Client: The target is an antibiotic biosynthesis monooxygenase subfamily protein from Gammaproteobacteria. The site mixes charged helical residues with nonpolar side chains and prolines. How does an antibody Fv cover the greasy parts without stranding the charges?

Target: MTVDVILDLQVNPENREELLSVFMSILPDTRAFKGCKSVSVTSDEDDRHHIVLLEKWDQRSDYESYMAWRTERGDIDKLANLLSSPPTTHYLTTVPI

Starting Fv: VH: EVQLVQSGAEVKKPGASVKVSCKASGYTSDYIRIHWVRQAPGQGLEWIGYILLRTGYTTYRRKFQGRVTMTADTSTSTVYMELSSLRSEDTAVYYCARPQNPYLLFDLAYWGQGTLVTVSS VL: DVQVTQSPSSLSASVGDRVTITCRSSQSTKWFFFFSSESWYLHKPGKAPQLLIYEASKRASGVPDRFSGSGSGTDFTLTISSLQPEDFATYYCQQAYSLRATFGQGTKVEIK

Folding the sequences together gives this model.
Amino acid sequence: MTVDVILDLQVNPENREELLSVFMSILPDTRAFKGCKSVSVTSDEDDRHHIVLLEKWDQRSDYESYMAWRTERGDIDKLANLLSSPPTTHYLTTVPI
Amino acid sequence: EVQLVQSGAEVKKPGASVKVSCKASGYTSDYIRIHWVRQAPGQGLEWIGYILLRTGYTTYRRKFQGRVTMTADTSTSTVYMELSSLRSEDTAVYYCARPQNPYLLFDLAYWGQGTLVTVSS
Amino acid sequence: DVQVTQSPSSLSASVGDRVTITCRSSQSTKWFFFFSSESWYLHKPGKAPQLLIYEASKRASGVPDRFSGSGSGTDFTLTISSLQPEDFATYYCQQAYSLRATFGQGTKVEIK
Repeated sequence: MTVDVILDLQVNPENREELLSVFMSILPDTRAFKGCKSVSVTSDEDDRHHIVLLEKWDQRSDYESYMAWRTERGDIDKLANLLSSPPTTHYLTTVPI
Repeated sequence: EVQLVQSGAEVKKPGASVKVSCKASGYTSDYIRIHWVRQAPGQGLEWIGYILLRTGYTTYRRKFQGRVTMTADTSTSTVYMELSSLRSEDTAVYYCARPQNPYLLFDLAYWGQGTLVTVSS
Repeated sequence: DVQVTQSPSSLSASVGDRVTITCRSSQSTKWFFFFSSESWYLHKPGKAPQLLIYEASKRASGVPDRFSGSGSGTDFTLTISSLQPEDFATYYCQQAYSLRATFGQGTKVEIK
């Protein structure tokens, strides 16, 4: 059963270009990771420093394995230093209506 | 087995700097985060910050920003914490510590023996 | 930085007593829920701190089952079901937020 993952970020204004450059560098590996179906990087039209990743994964445990791998590598530390507040993550399943 | 061994006690005057070392042994990964925690006499534990050994990334508690510098020497598996502009309230036992696993952040399972730093005029 | 308030600051108890210590943090967030770092430490003078509980409720290796943790949101607790002589110490909770940690001020558990 697939899961939609929302990664909600608030980037420091001075770091917006660096954040996007980091994503350009690392997201190919994300898209190739076991269970990743898609990743889209989106920008809030009302707040250009609000960046939202829209992701689809085969299952939540695949995403959690991916995040453990990123944490072990130190990628989370670099990401957090670019942000003005902690990121949030939402795990969503389709409501059949 | 993971061990963290710290340098010996230091006595410093106000305004000086101190550099405490923490040598890690028995680890098998460069992805180790080494934290520093202190305890002043009669006070509780105070988290100072951490360094990620492989990359040198650091994160410090806001009150220490500008006075603390953490560095690593991967060739000797040693981490250093330098605290500058010392004041008498910096008198404390300073601990290095690390999480259980490289993908955990704050579950500090392994601790050094502590280093007493005394700041007196 | 997160503010963490620990209660009580001290208590007196006898061997065999049930002891409960609580922590409240200023921040209740879903950030890094799968990497929760709500934890408890035991500390005795002259020794390094010892991790007791991590991720709110998981016992660290070698920690006796009389120690348990629970909680969610802003509130979490440490319970010692039957206090032993070696348990007279100071206990600290810790919560992390935004890659920074905060310890509670400590709870000293003293012999009655």

Consultant: Every structure and change in binding here is predicted, not measured. Numbering runs sequentially along each chain, not by an antibody scheme. Initially, VH R33 forms a salt bridge with target D77 and hydrogen-bonds to the target T71 backbone, while VH Y50 hydrogen-bonds to the same D77. VL contributes mostly aromatic packing.

Client: VH L105, in CDR-H3, rests against target T71. What about L to I at position 105?

Consultant: That is expected to help, and becomes the baseline. Isoleucine keeps the contact, while VL F33 gains target L7 and P87. Branching nearer the backbone may settle the interface differently.

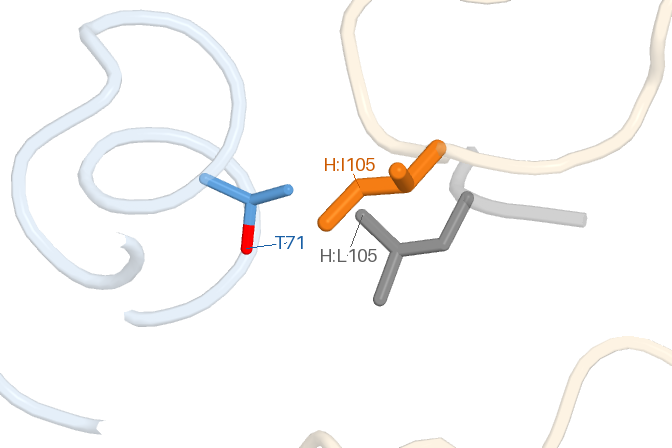
VH L to I at position 105 beside target T71, with the old side chain gray, the new orange and target residues blue. The close-ups each come from a single predicted structure, whose polar contacts are dashed; the text goes by what most predictions agree on, which may be fewer bonds.

Client: VH Y57, in CDR-H2, lies against target D77 and K78. Y to R at position 57?

Consultant: It is expected to hurt badly, so tyrosine stays. No reliable pose emerges. Perhaps a positive charge sits poorly beside target K78.

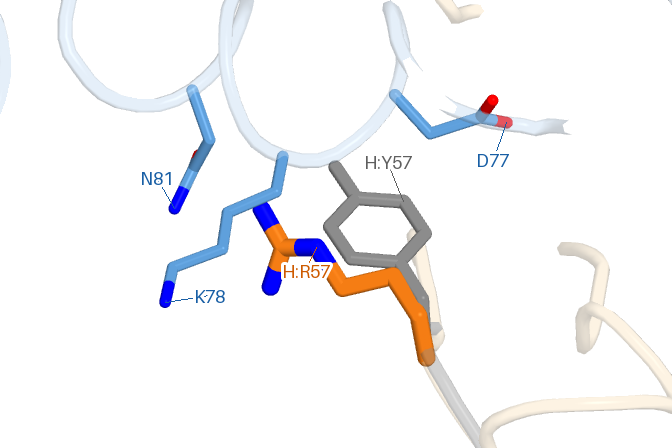
VH Y to R at position 57, overlaid on the earlier pose, with target D77, K78 and N81.

Client: VH Y103, in CDR-H3, touches target A68. Y to F at position 103?

Consultant: Removing the hydroxyl is expected to hurt, and the baseline stands. The contact persists, so packing doesn't explain it; a polar group may suit this spot.

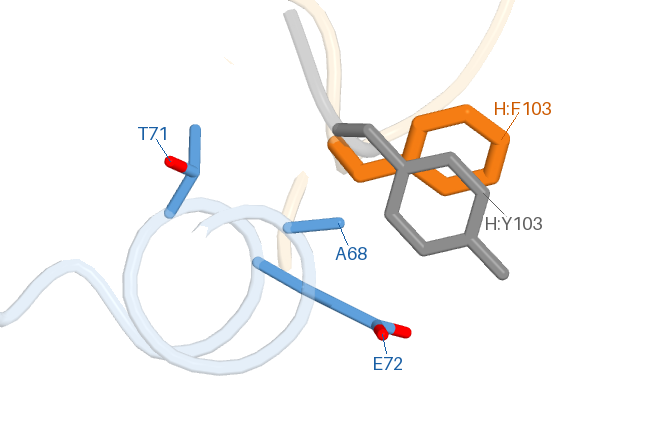
VH Y to F at position 103, near target A68, T71 and E72.

Client: VH L52, in CDR-H2, covers target G74. L to K at position 52?

Consultant: Lysine is expected to hurt greatly and is dropped. The Fv has no dependable placement, possibly because a charge pressed against target backbone loses water without compensation.

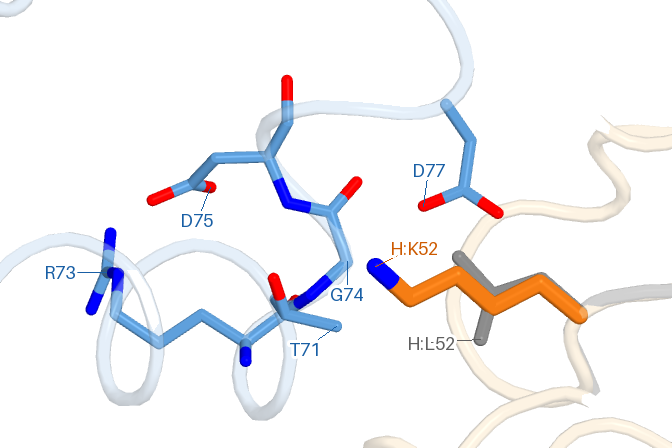
VH L to K at position 52, overlaid on the earlier pose, near target R73, G74 and D77.

Client: VH Y50 hydrogen-bonds to target D77, and VH P102 contacts target E72. Y to L at position 50 with P to N at position 102?

Consultant: Together they are expected to hurt severely, so neither is kept. The pose is uncertain. Leucine cannot make that hydrogen bond, and asparagine may loosen CDR-H3; either could be responsible.

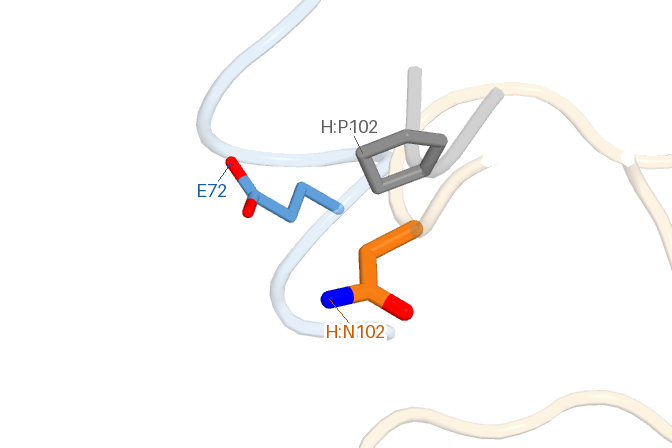
VH P to N at position 102, overlaid on the earlier pose, beside target E72.

Client: In VH, what about Y to F at position 57, against target D77 and K78, with Y to S at position 103, against target A68?

Consultant: This design is expected to help, and both edits enter the baseline. VH F57 keeps its contacts and adds target N81, while VH S103 still meets target A68. Broader ring packing may contribute, but the effects can't be separated.

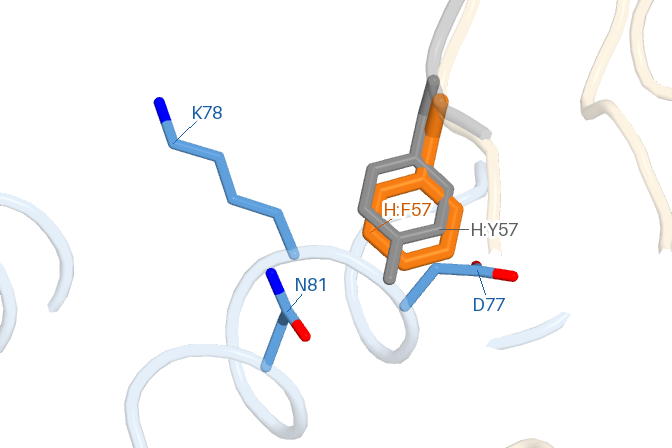
VH Y to F at position 57, with target D77, K78 and N81.

Client: VH F57 now touches those three residues, and VL F33, in CDR-L1, touches target Y63 and M67. F to H at VH position 57 with F to R at VL position 33?

Consultant: The pair is expected to hurt a great deal, and both phenylalanines stay. There is no trustworthy pose. Making two nonpolar contacts polar plausibly costs packing.

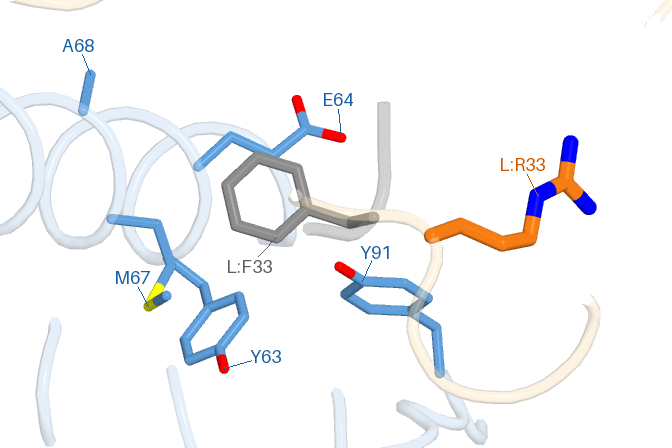
VL F to R at position 33, overlaid on the earlier pose, near target Y63, M67 and Y91.

Client: VH I105 meets target T71, and VL L99, in CDR-L3, meets target D77 and A80. I to V at position 105 with L to F at position 99?

Consultant: These are expected to hurt, leaving the baseline unchanged. VL F99 adds target I76, but VH V105 only grazes target T71. Valine may be too short, or the ring too bulky.

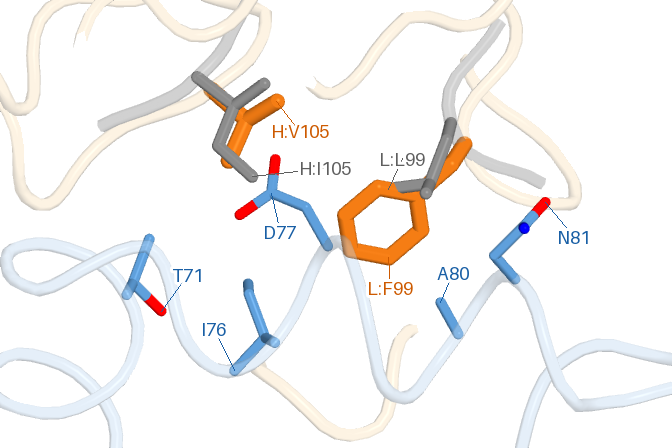
VL L to F at position 99 and VH I to V at position 105, with target T71, I76, D77 and A80.

Client: VL S98, in CDR-L3, only brushes target P86. S to W at position 98?

Consultant: Tryptophan is expected to help and joins the baseline. It spreads over target I76, A80, P86 and P87, and VH F57 also reaches that A80. Covering this nonpolar patch apparently outweighs VH L52 losing target G74 and VL L99 losing target D77 and A80.

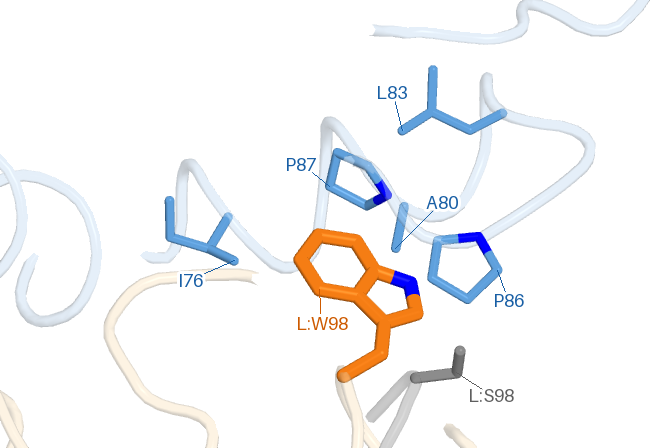
VL S to W at position 98, with the old binder overlaid on the new pose, near target I76, A80, P86 and P87.

Client: VL W98 covers that patch, and VL F35 touches target M67 and T71. F to A at position 35 with W to Y at position 98?

Consultant: That combination is expected to hurt and is set aside. VL A35 has no lasting contact. VL Y98 hydrogen-bonds to the backbone of target A80 and L83 and lies against target S85 and P86. The new bonds seemingly don't repay the aromatic surface lost across both positions.

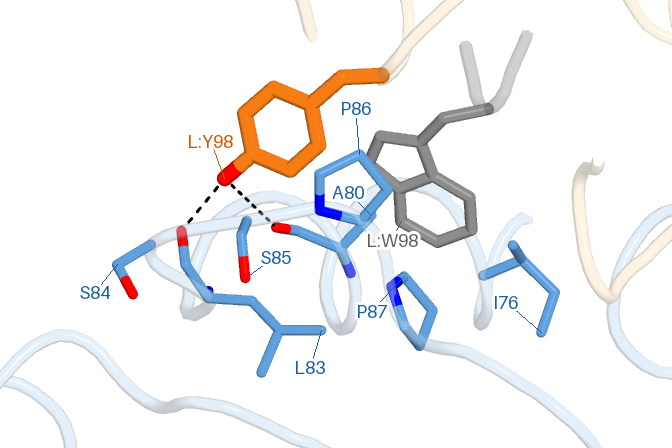
VL W to Y at position 98, near target A80, L83, S85 and P86.

Client: VL Y97 leans on target P86. Y to G at position 97?

Consultant: Glycine is expected to hurt, so tyrosine remains. The contact disappears, the pose shifts and VL W98 loses target I76. The ring probably helps position CDR-L3, which glycine may also make floppier.

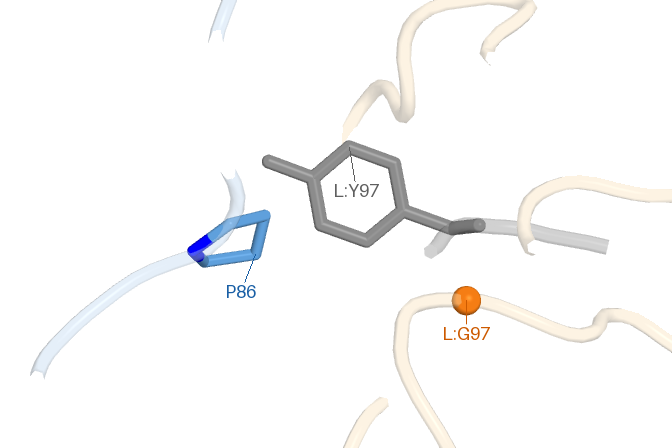
VL Y to G at position 97, beside target P86.

Client: VL F33 currently contacts target L7, M67 and I76. F to Y at position 33?

Consultant: Little change is expected, and the baseline holds. Tyrosine moves to target R60, perhaps trading one contact surface for a comparable one.

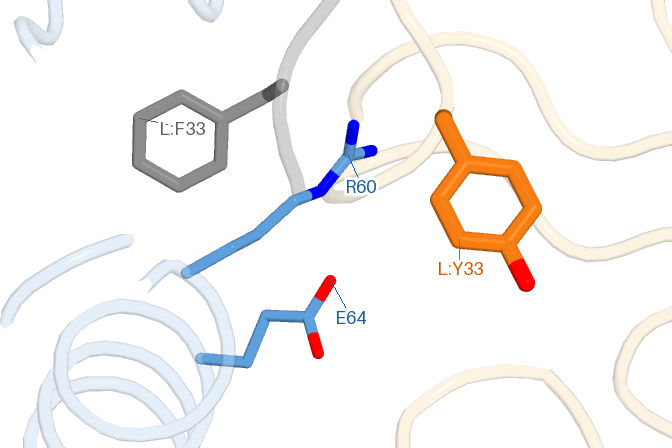
VL F to Y at position 33, with the old binder overlaid on the new pose, near target R60 and E64.

Client: VH Y31, in CDR-H1, touches target E72 and R73; VH F57 touches target D77, A80 and N81. Y to F at position 31 with F to M at position 57?

Consultant: They are expected neither to help nor to hurt, and aren't kept. VH F31 retains both contacts, suggesting the hydroxyl is dispensable. VH M57 meets target D77 and K78, so a flexible nonpolar chain may substitute for the ring.

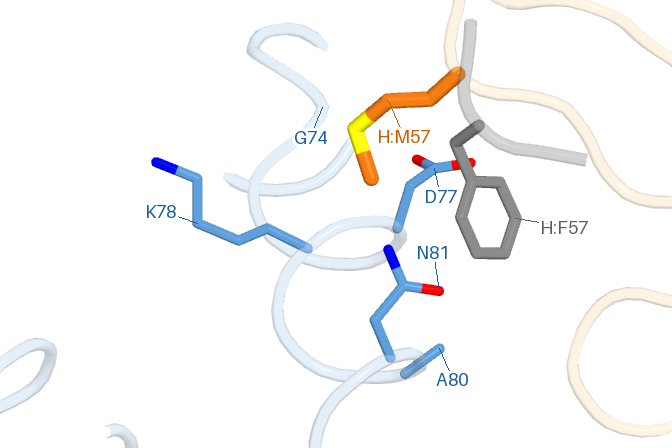
VH F to M at position 57, near target D77, K78, A80 and N81.

Client: VH S103 sits against target A68. S to R at position 103?

Consultant: Predicted binding is about level, so serine stays. Arginine keeps that contact and adds a salt bridge with target E72. The cost of desolvating and ordering it may cancel the gain.

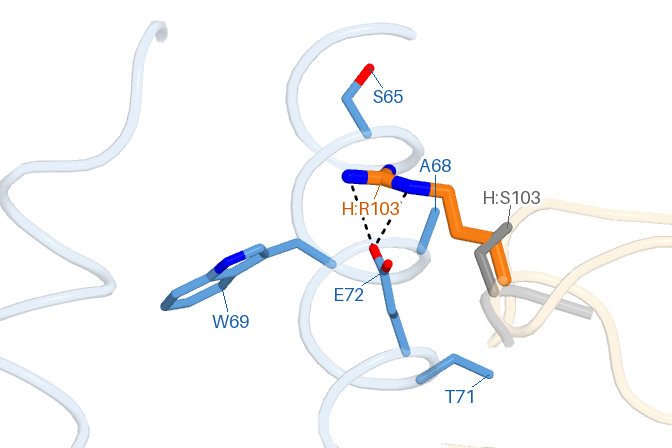
VH S to R at position 103, near target A68 and E72.

Client: What about Y to R at VH position 31, against target E72 and R73, with F to Y at VL position 33, against target L7, M67 and I76?

Consultant: The two are expected to help, and both are kept. VH R31 forms a salt bridge with target E72, and VL Y33 lies on target T89 and Y91. The VL edit alone makes little difference, which points to arginine, though the tyrosine sits differently here and they may cooperate.

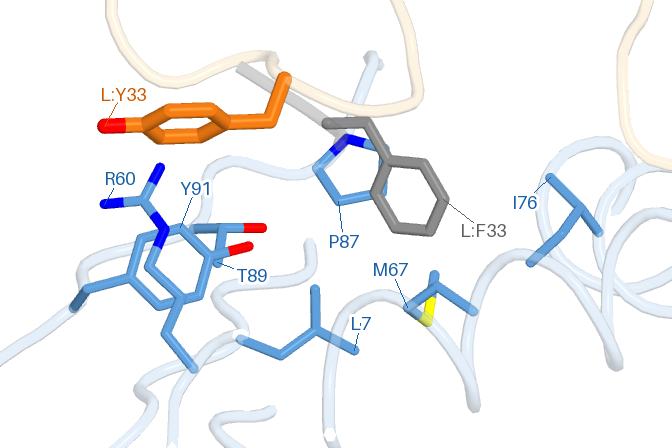
VL F to Y at position 33, near target L7, M67, I76, T89 and Y91.

Client: Which design comes out best?

Consultant: That one, with a confidently modelled interface and predicted binding far better than at the start. It carries VH R31, F57, S103 and I105, plus VL Y33 and W98.

Final Fv: VH: EVQLVQSGAEVKKPGASVKVSCKASGYTSDRIRIHWVRQAPGQGLEWIGYILLRTGFTTYRRKFQGRVTMTADTSTSTVYMELSSLRSEDTAVYYCARPQNPSLIFDLAYWGQGTLVTVSS VL: DVQVTQSPSSLSASVGDRVTITCRSSQSTKWFYFFSSESWYLHKPGKAPQLLIYEASKRASGVPDRFSGSGSGTDFTLTISSLQPEDFATYYCQQAYWLRATFGQGTKVEIK

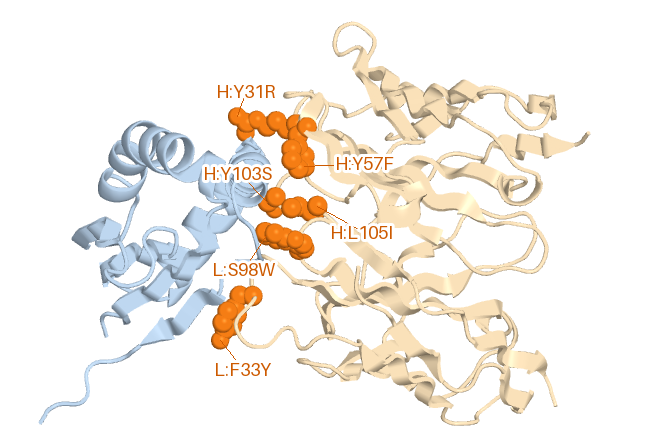
The final complex, with the target pale blue, the binder pale orange and side chains that differ from the start as orange spheres.

Client: So what does this target want?

Consultant: The predictions favor polar partners for its helical acids: VH R31 for target E72, and VH R33 and Y50 for target D77. Nearby, they favor isoleucine at VH 105 against target T71, an uncharged packing residue at VH 57, and probably something polar at VH 103.

In VL, they favor aromatics: Y97 and W98 around target P86, and the CDR-L1 rings across the target's strand and helix. They disfavor positive charge at VH 52 or 57, and designs that strip those VL rings away. An extra salt bridge or hydrogen bond does not by itself ensure better predicted binding.